Q: The target is a helix-turn-helix type 11 domain-containing protein from Arcobacter cloacae.

Target sequence: MMNNYALSHKIVSKIIKLSIQNTLKSDQKVLALMKENSKITIYELMEKLSMSESGIKKVIKKLKDENIISGVGSLKSGYWEIIPKVEDK

Starting nanobody, numbered sequentially: QVQLVESGGGLVQPGGSLRLSCVASGFTFSDYDMNWFRQAPGKEREFVAGVNWDGSRTYYADSVKGRFTVSRDDAKNTVYLQMNSLKPEDTGVYYCKRNDDFRDDDLWGQGTQVTVSS

A: All structures and binding effects here come from computation, not experiment.

Q: With serine 30 to methionine and phenylalanine 102 to histidine, does the nanobody hold the target more tightly?

A: Seemingly not; its predicted grip loosens. In the parent, CDR1's Ser30 only grazes target Lys76, while CDR3's Phe102 lies against target Lys39, Gly71, Gly78, Tyr79 and Trp80. The variant has no reliable pose. Polar histidine may suit that patch poorly, but neither mutation is tested alone.

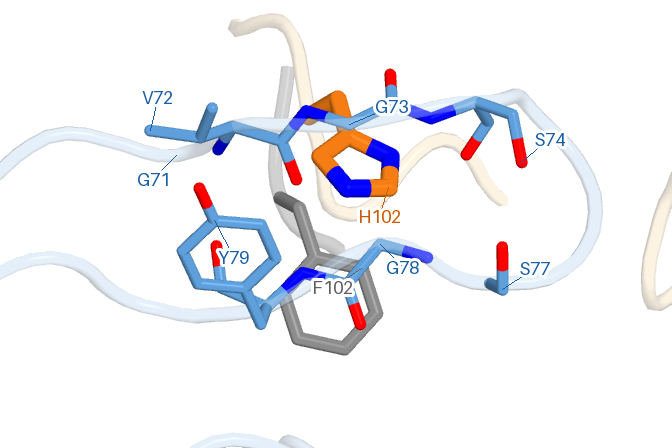
Phenylalanine 102 to histidine, overlaid on the parent's pose near target Gly71 and Tyr79, with the old side chain gray, the new orange and target residues blue. The close-ups each come from a single predicted structure, whose polar contacts are dashed; only those that persist from model to model count as bonds in the text.

Q: Is aspartate 101 to tyrosine likely to make the binder stickier?

A: No, likely less sticky. Asp101, in CDR3, rests on target Ile42 and hydrogen-bonds to its backbone. A bulky ring probably cannot reproduce that fit, and the binding mode becomes uncertain.

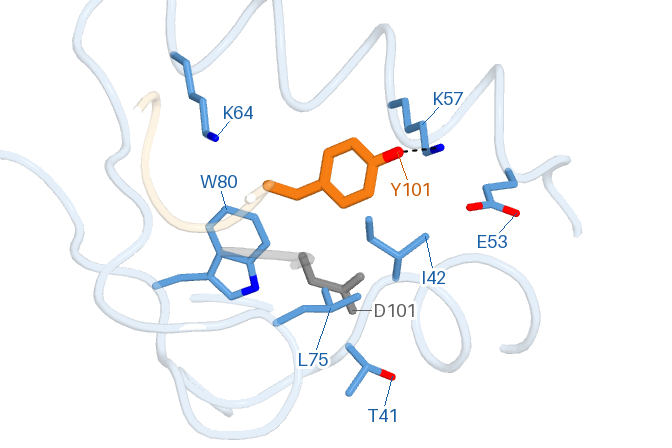
Aspartate 101 to tyrosine, near target Thr41 and Ile42.

Q: What happens with aspartate 101 to arginine?

A: Predicted binding decreases, with no dependable pose. Arginine is long, positive and a hydrogen-bond donor, so it presumably cannot replace a short acceptor at the target's Ile42 backbone.

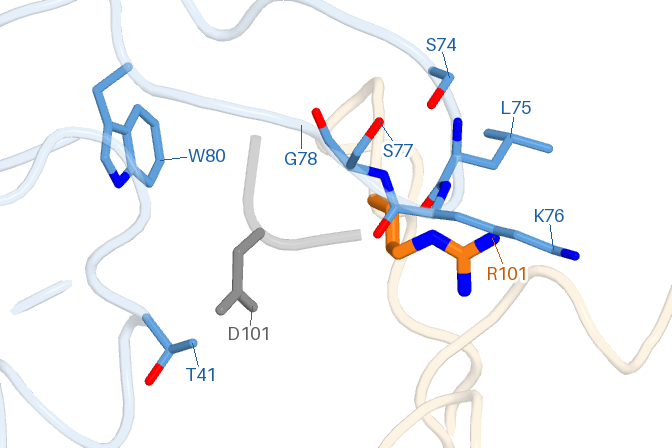
Aspartate 101 to arginine, overlaid on the parent's pose near target Thr41 and Leu75.

Q: Do serine 30 to threonine and tyrosine 32 to glutamate gain or lose affinity?

A: They gain a great deal of predicted affinity, and this design becomes the parent. Thr30 still just brushes target Lys76. Where CDR1's Tyr32 lay on target Leu75, Glu32 lies on Ser74. Binder Trp53 and Asn99 now reach Leu75, and Phe102 adds target Val72, although salt bridges from binder Lys97 to target Glu53 and binder Asp106 to target Lys57 disappear. Closer nonpolar packing may explain the gain, which belongs to the pair.

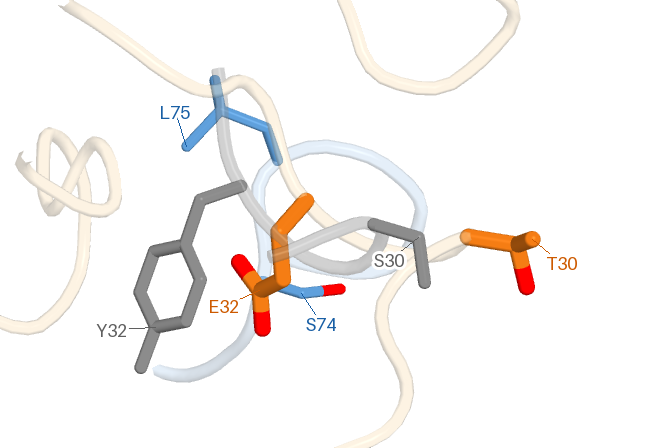
Tyrosine 32 to glutamate and serine 30 to threonine, with target Ser74 and Leu75.

Q: Does arginine 103 to asparagine tighten the hold?

A: Seemingly not; the modelled grip loosens sharply. Both residues hydrogen-bond from CDR3 to the target's Gly73 backbone. However, binder Asn99 leaves target Leu75 and Phe102 leaves Val72. New contacts with target Lys64 and a restored salt bridge to Lys57 apparently cannot compensate.

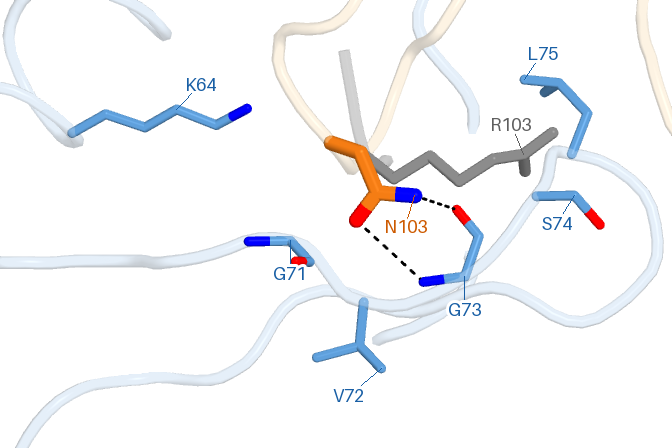
Arginine 103 to asparagine, near target Lys64 and Gly73.

Q: Would phenylalanine 102 to serine make it stickier?

A: No, likely far less sticky, and no convincing pose emerges. Small, polar serine would leave bare the target surface the ring covers, including Val72, Leu75, Tyr79 and Trp80.

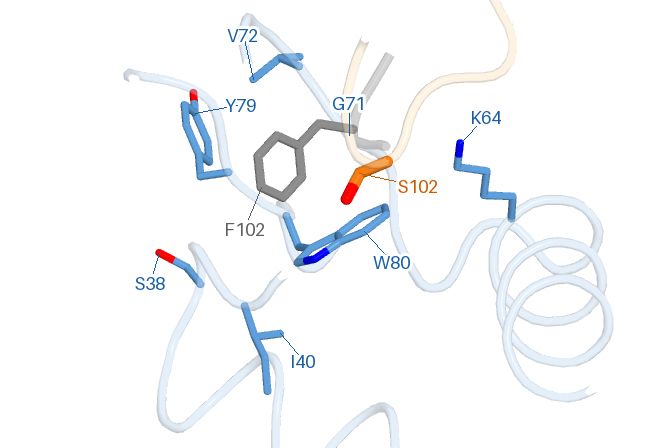
Phenylalanine 102 to serine, overlaid on the parent's pose near target Val72, Tyr79 and Trp80.

Q: Suppose we introduce aspartate 33 to asparagine and asparagine 99 to methionine?

A: Computed binding drops steeply. Asp33 in CDR1 and Asn99 in CDR3 both touch target Leu75, and the variant cannot be placed with confidence. The longer methionine may crowd that spot, but either mutation could be responsible.

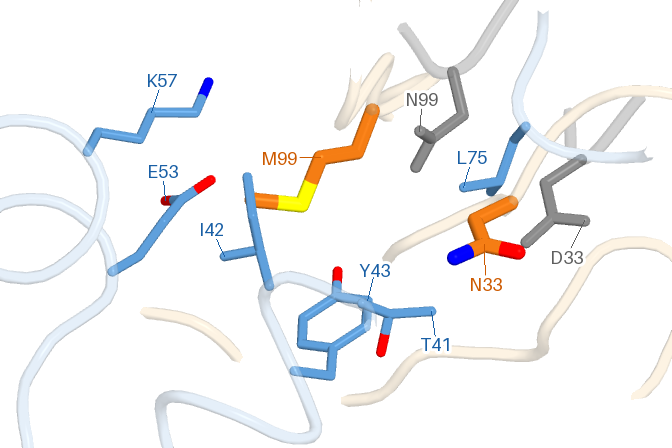
Asparagine 99 to methionine and aspartate 33 to asparagine, near target Ile42 and Leu75.

Q: Is affinity gained or lost with tryptophan 53 to glutamate plus aspartate 101 to tyrosine?

A: Much is lost in the prediction, along with any clear pose. CDR2's Trp53 covers target Leu75 and Lys76, which glutamate would do poorly despite complementing the lysine's charge. Tyrosine 101 already hurts alone in the starting design, so position 53's share is unknown.

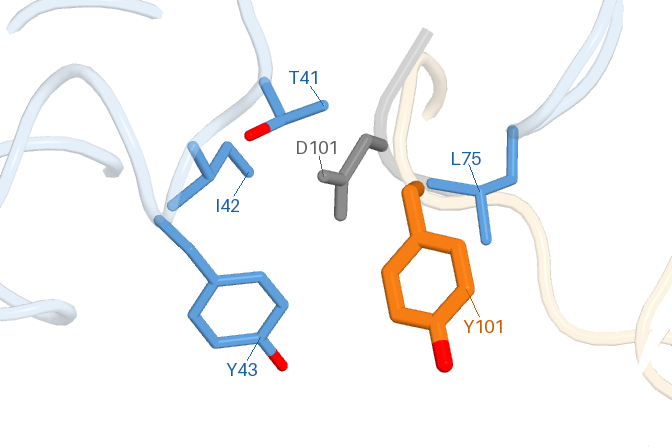
Aspartate 101 to tyrosine, near target Ile42, Tyr43 and Leu75.

Q: Does the phenylalanine 102 to leucine variant hold on more tightly?

A: Seemingly not; its expected grip is far looser and its placement uncertain. Leucine stays hydrophobic, so the patch around target Tyr79 and Trp80 probably needs the ring's size and flatness too.

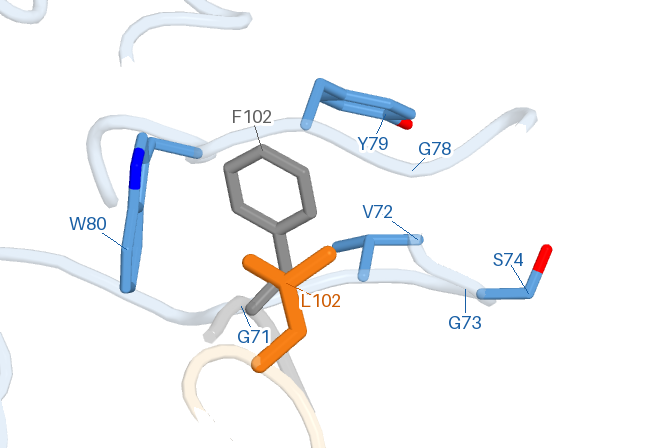
Phenylalanine 102 to leucine, near target Val72, Tyr79 and Trp80.

Q: Are glutamate 32 to tyrosine and tryptophan 53 to arginine likely to add stickiness?

A: No, the binder is likely much less sticky, with no trustworthy pose. The pair removes the glutamate on target Ser74 and the ring on Leu75 and Lys76. Arginine might also repel that lysine, though the effects cannot be separated.

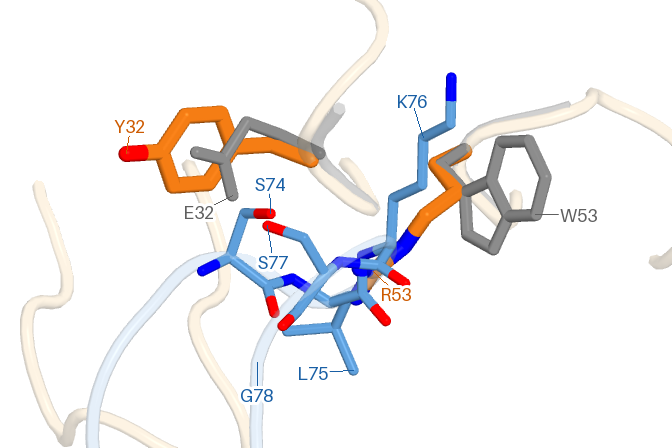
Tryptophan 53 to arginine and glutamate 32 to tyrosine, overlaid on the parent's pose near target Ser74, Leu75 and Lys76.

Q: What does glutamate 32 to threonine do?

A: Predicted binding falls a long way, and the pose is unresolved. This isolates position 32: glutamate's reach or charge seems to matter beside target Ser74, though that modest contact hardly explains so large a loss.

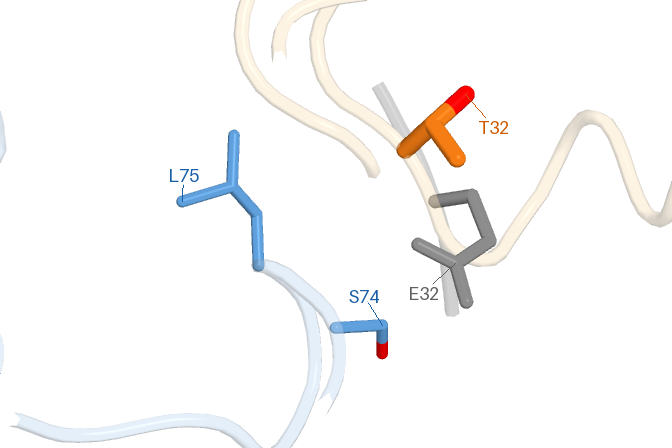
Glutamate 32 to threonine, with target Ser74 and Leu75.

Q: Do aspartate 101 to tyrosine and phenylalanine 102 to tyrosine gain or lose affinity?

A: They lose heavily in the model, which finds no firm placement. The aspartate bonded to target Ile42 is gone, and the neighboring ring acquires a hydroxyl that may be awkward to bury. Since tyrosine 101 is unfavorable alone, tyrosine 102 cannot be judged.

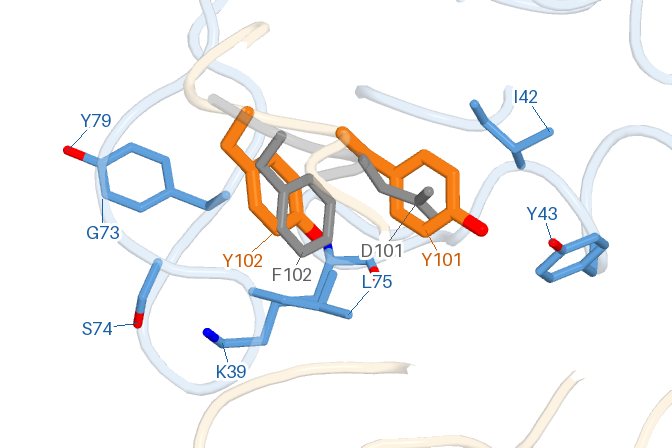
Phenylalanine 102 to tyrosine and aspartate 101 to tyrosine, near target Ile42, Leu75 and Tyr79.

Q: Does aspartate 33 to glycine give a tighter hold?

A: Seemingly yes; the predicted grip improves, making this the new parent. Asp33 presses on target Leu75, whereas glycine scarcely meets it. Framework Phe47 gains contact with target Glu53, and CDR3's Asp104 forms a salt bridge with target Lys64. Binder Asp31 loses its salt bridge to target Lys76, and Arg103 its bond to Gly73. Removing a charge beside a leucine may let the loops settle better.

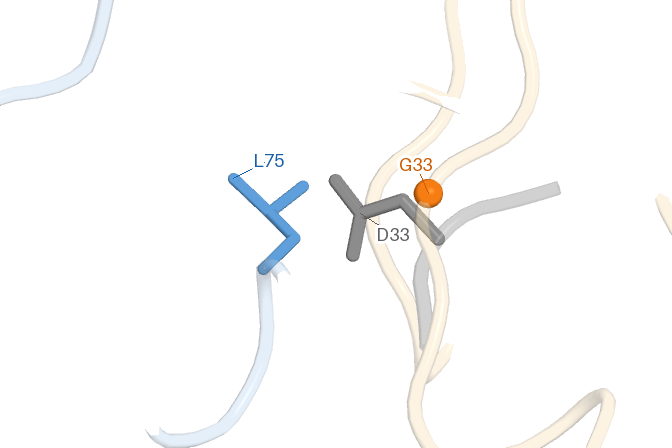
Aspartate 33 to glycine, with target Leu75.

Q: Might aspartate 101 to isoleucine make it stickier?

A: No, likely far less sticky, with no credible pose. Asp101 touches target Ile42 and Leu75, so a hydrophobic replacement looks reasonable, but isoleucine's side chain cannot hydrogen-bond to the Ile42 backbone.

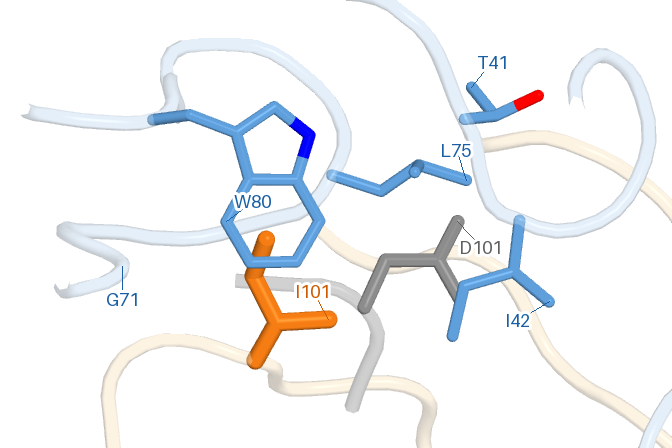
Aspartate 101 to isoleucine, overlaid on the parent's pose near target Ile42 and Leu75.

Q: What if we introduce glycine 33 to leucine and aspartate 101 to methionine?

A: Modelled binding decreases greatly, and the arrangement becomes unclear. Leucine adds bulk next to target Leu75, while methionine gives up the bond to Ile42. Either could be costly.

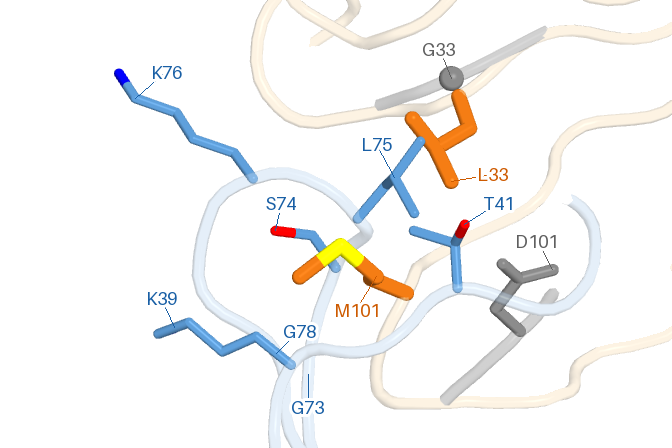
Aspartate 101 to methionine and glycine 33 to leucine, overlaid on the parent's pose near target Thr41 and Leu75.

Q: Does lysine 97 to proline gain or lose affinity?

A: It loses much predicted affinity. Binder Lys97 sits near the like-charged target Lys57; proline makes no lasting contact, and binder Asp31 regains its salt bridge to Lys76. Those changes sound helpful and do not explain the result. Proline may distort the base of CDR3.

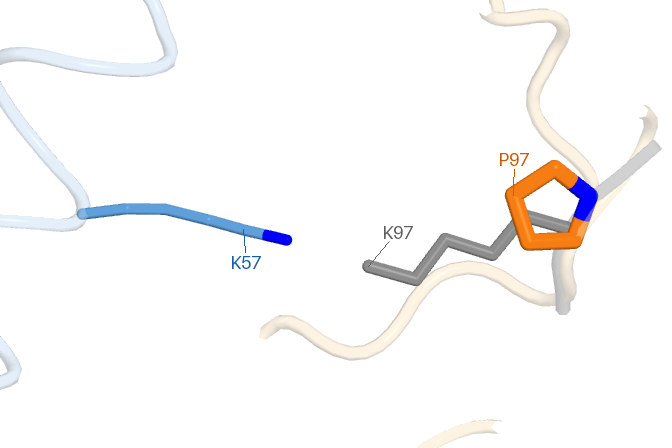
Lysine 97 to proline, with target Lys57.

Q: Does aspartate 31 to proline hold on more tightly?

A: Seemingly not; the computed grip is much weaker, with no settled pose. Asp31 uses its backbone to hydrogen-bond with target Ser74 and Lys76. Proline restricts backbone shape and lacks an amide hydrogen, which could disrupt that pairing.

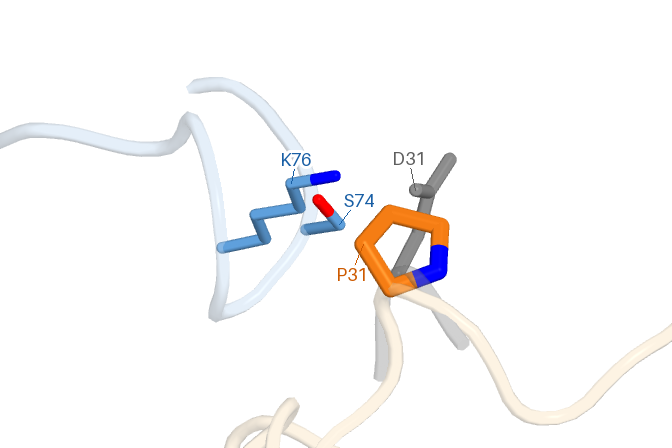
Aspartate 31 to proline, overlaid on the parent's pose near target Ser74 and Lys76.

Q: Is aspartate 31 to glutamine likely to be stickier?

A: No, likely less sticky. Glutamine keeps those backbone bonds, adds hydrogen bonds to target Ser74 and the Leu75 backbone, and rests on Lys76. The contacts do not account for the decline; losing negative charge near Lys76 might.

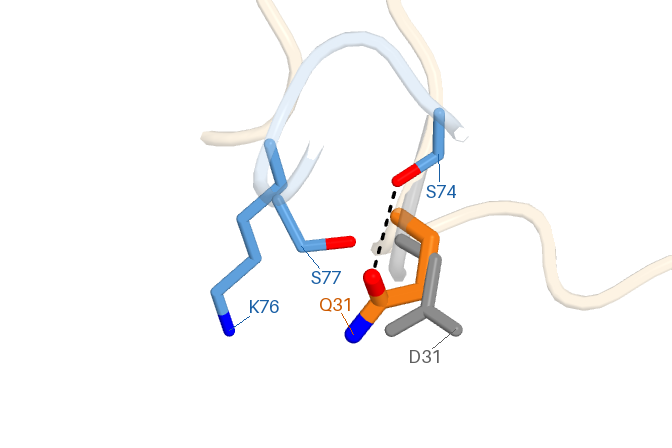
Aspartate 31 to glutamine, with target Ser74, Lys76 and Ser77.

Q: Which design is best overall?

A: The one combining serine 30 to threonine, tyrosine 32 to glutamate and aspartate 33 to glycine. It is predicted to bind far better than the start, with moderate confidence in its interface.

Final sequence: QVQLVESGGGLVQPGGSLRLSCVASGFTFTDEGMNWFRQAPGKEREFVAGVNWDGSRTYYADSVKGRFTVSRDDAKNTVYLQMNSLKPEDTGVYYCKRNDDFRDDDLWGQGTQVTVSS

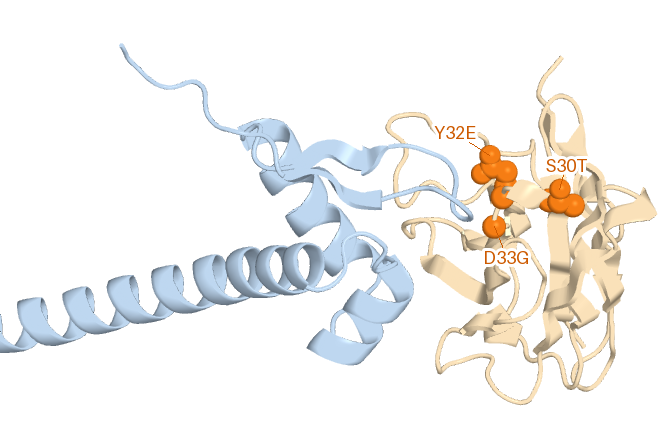
The final complex, with the target pale blue, the binder pale orange and side chains differing from the start as orange spheres.

Q: What does this target want from a binder?

A: The predictions favor phenylalanine at binder position 102, against target Val72, Tyr79 and Trp80, and aspartate at 101, bonding to the Ile42 backbone. Along the target's Ser74 to Lys76 loop, they favor aspartate at 31, glutamate at 32 and glycine at 33, with binder Trp53 and Asn99 covering Leu75. Binder Arg103 and Lys97 are best kept. Around the edges, binder Arg57, Asp100 and Asp104 pair with target Glu44, Lys57 and Lys64, while binder Tyr59 meets target Tyr43, though none of these is tested by mutation.

The predictions argue against bulky, hydrophobic or positive residues at 101, nonaromatic ones at 102, proline at 31 or 97, and trading the packing on target Val72 and Leu75 for extra polar contacts.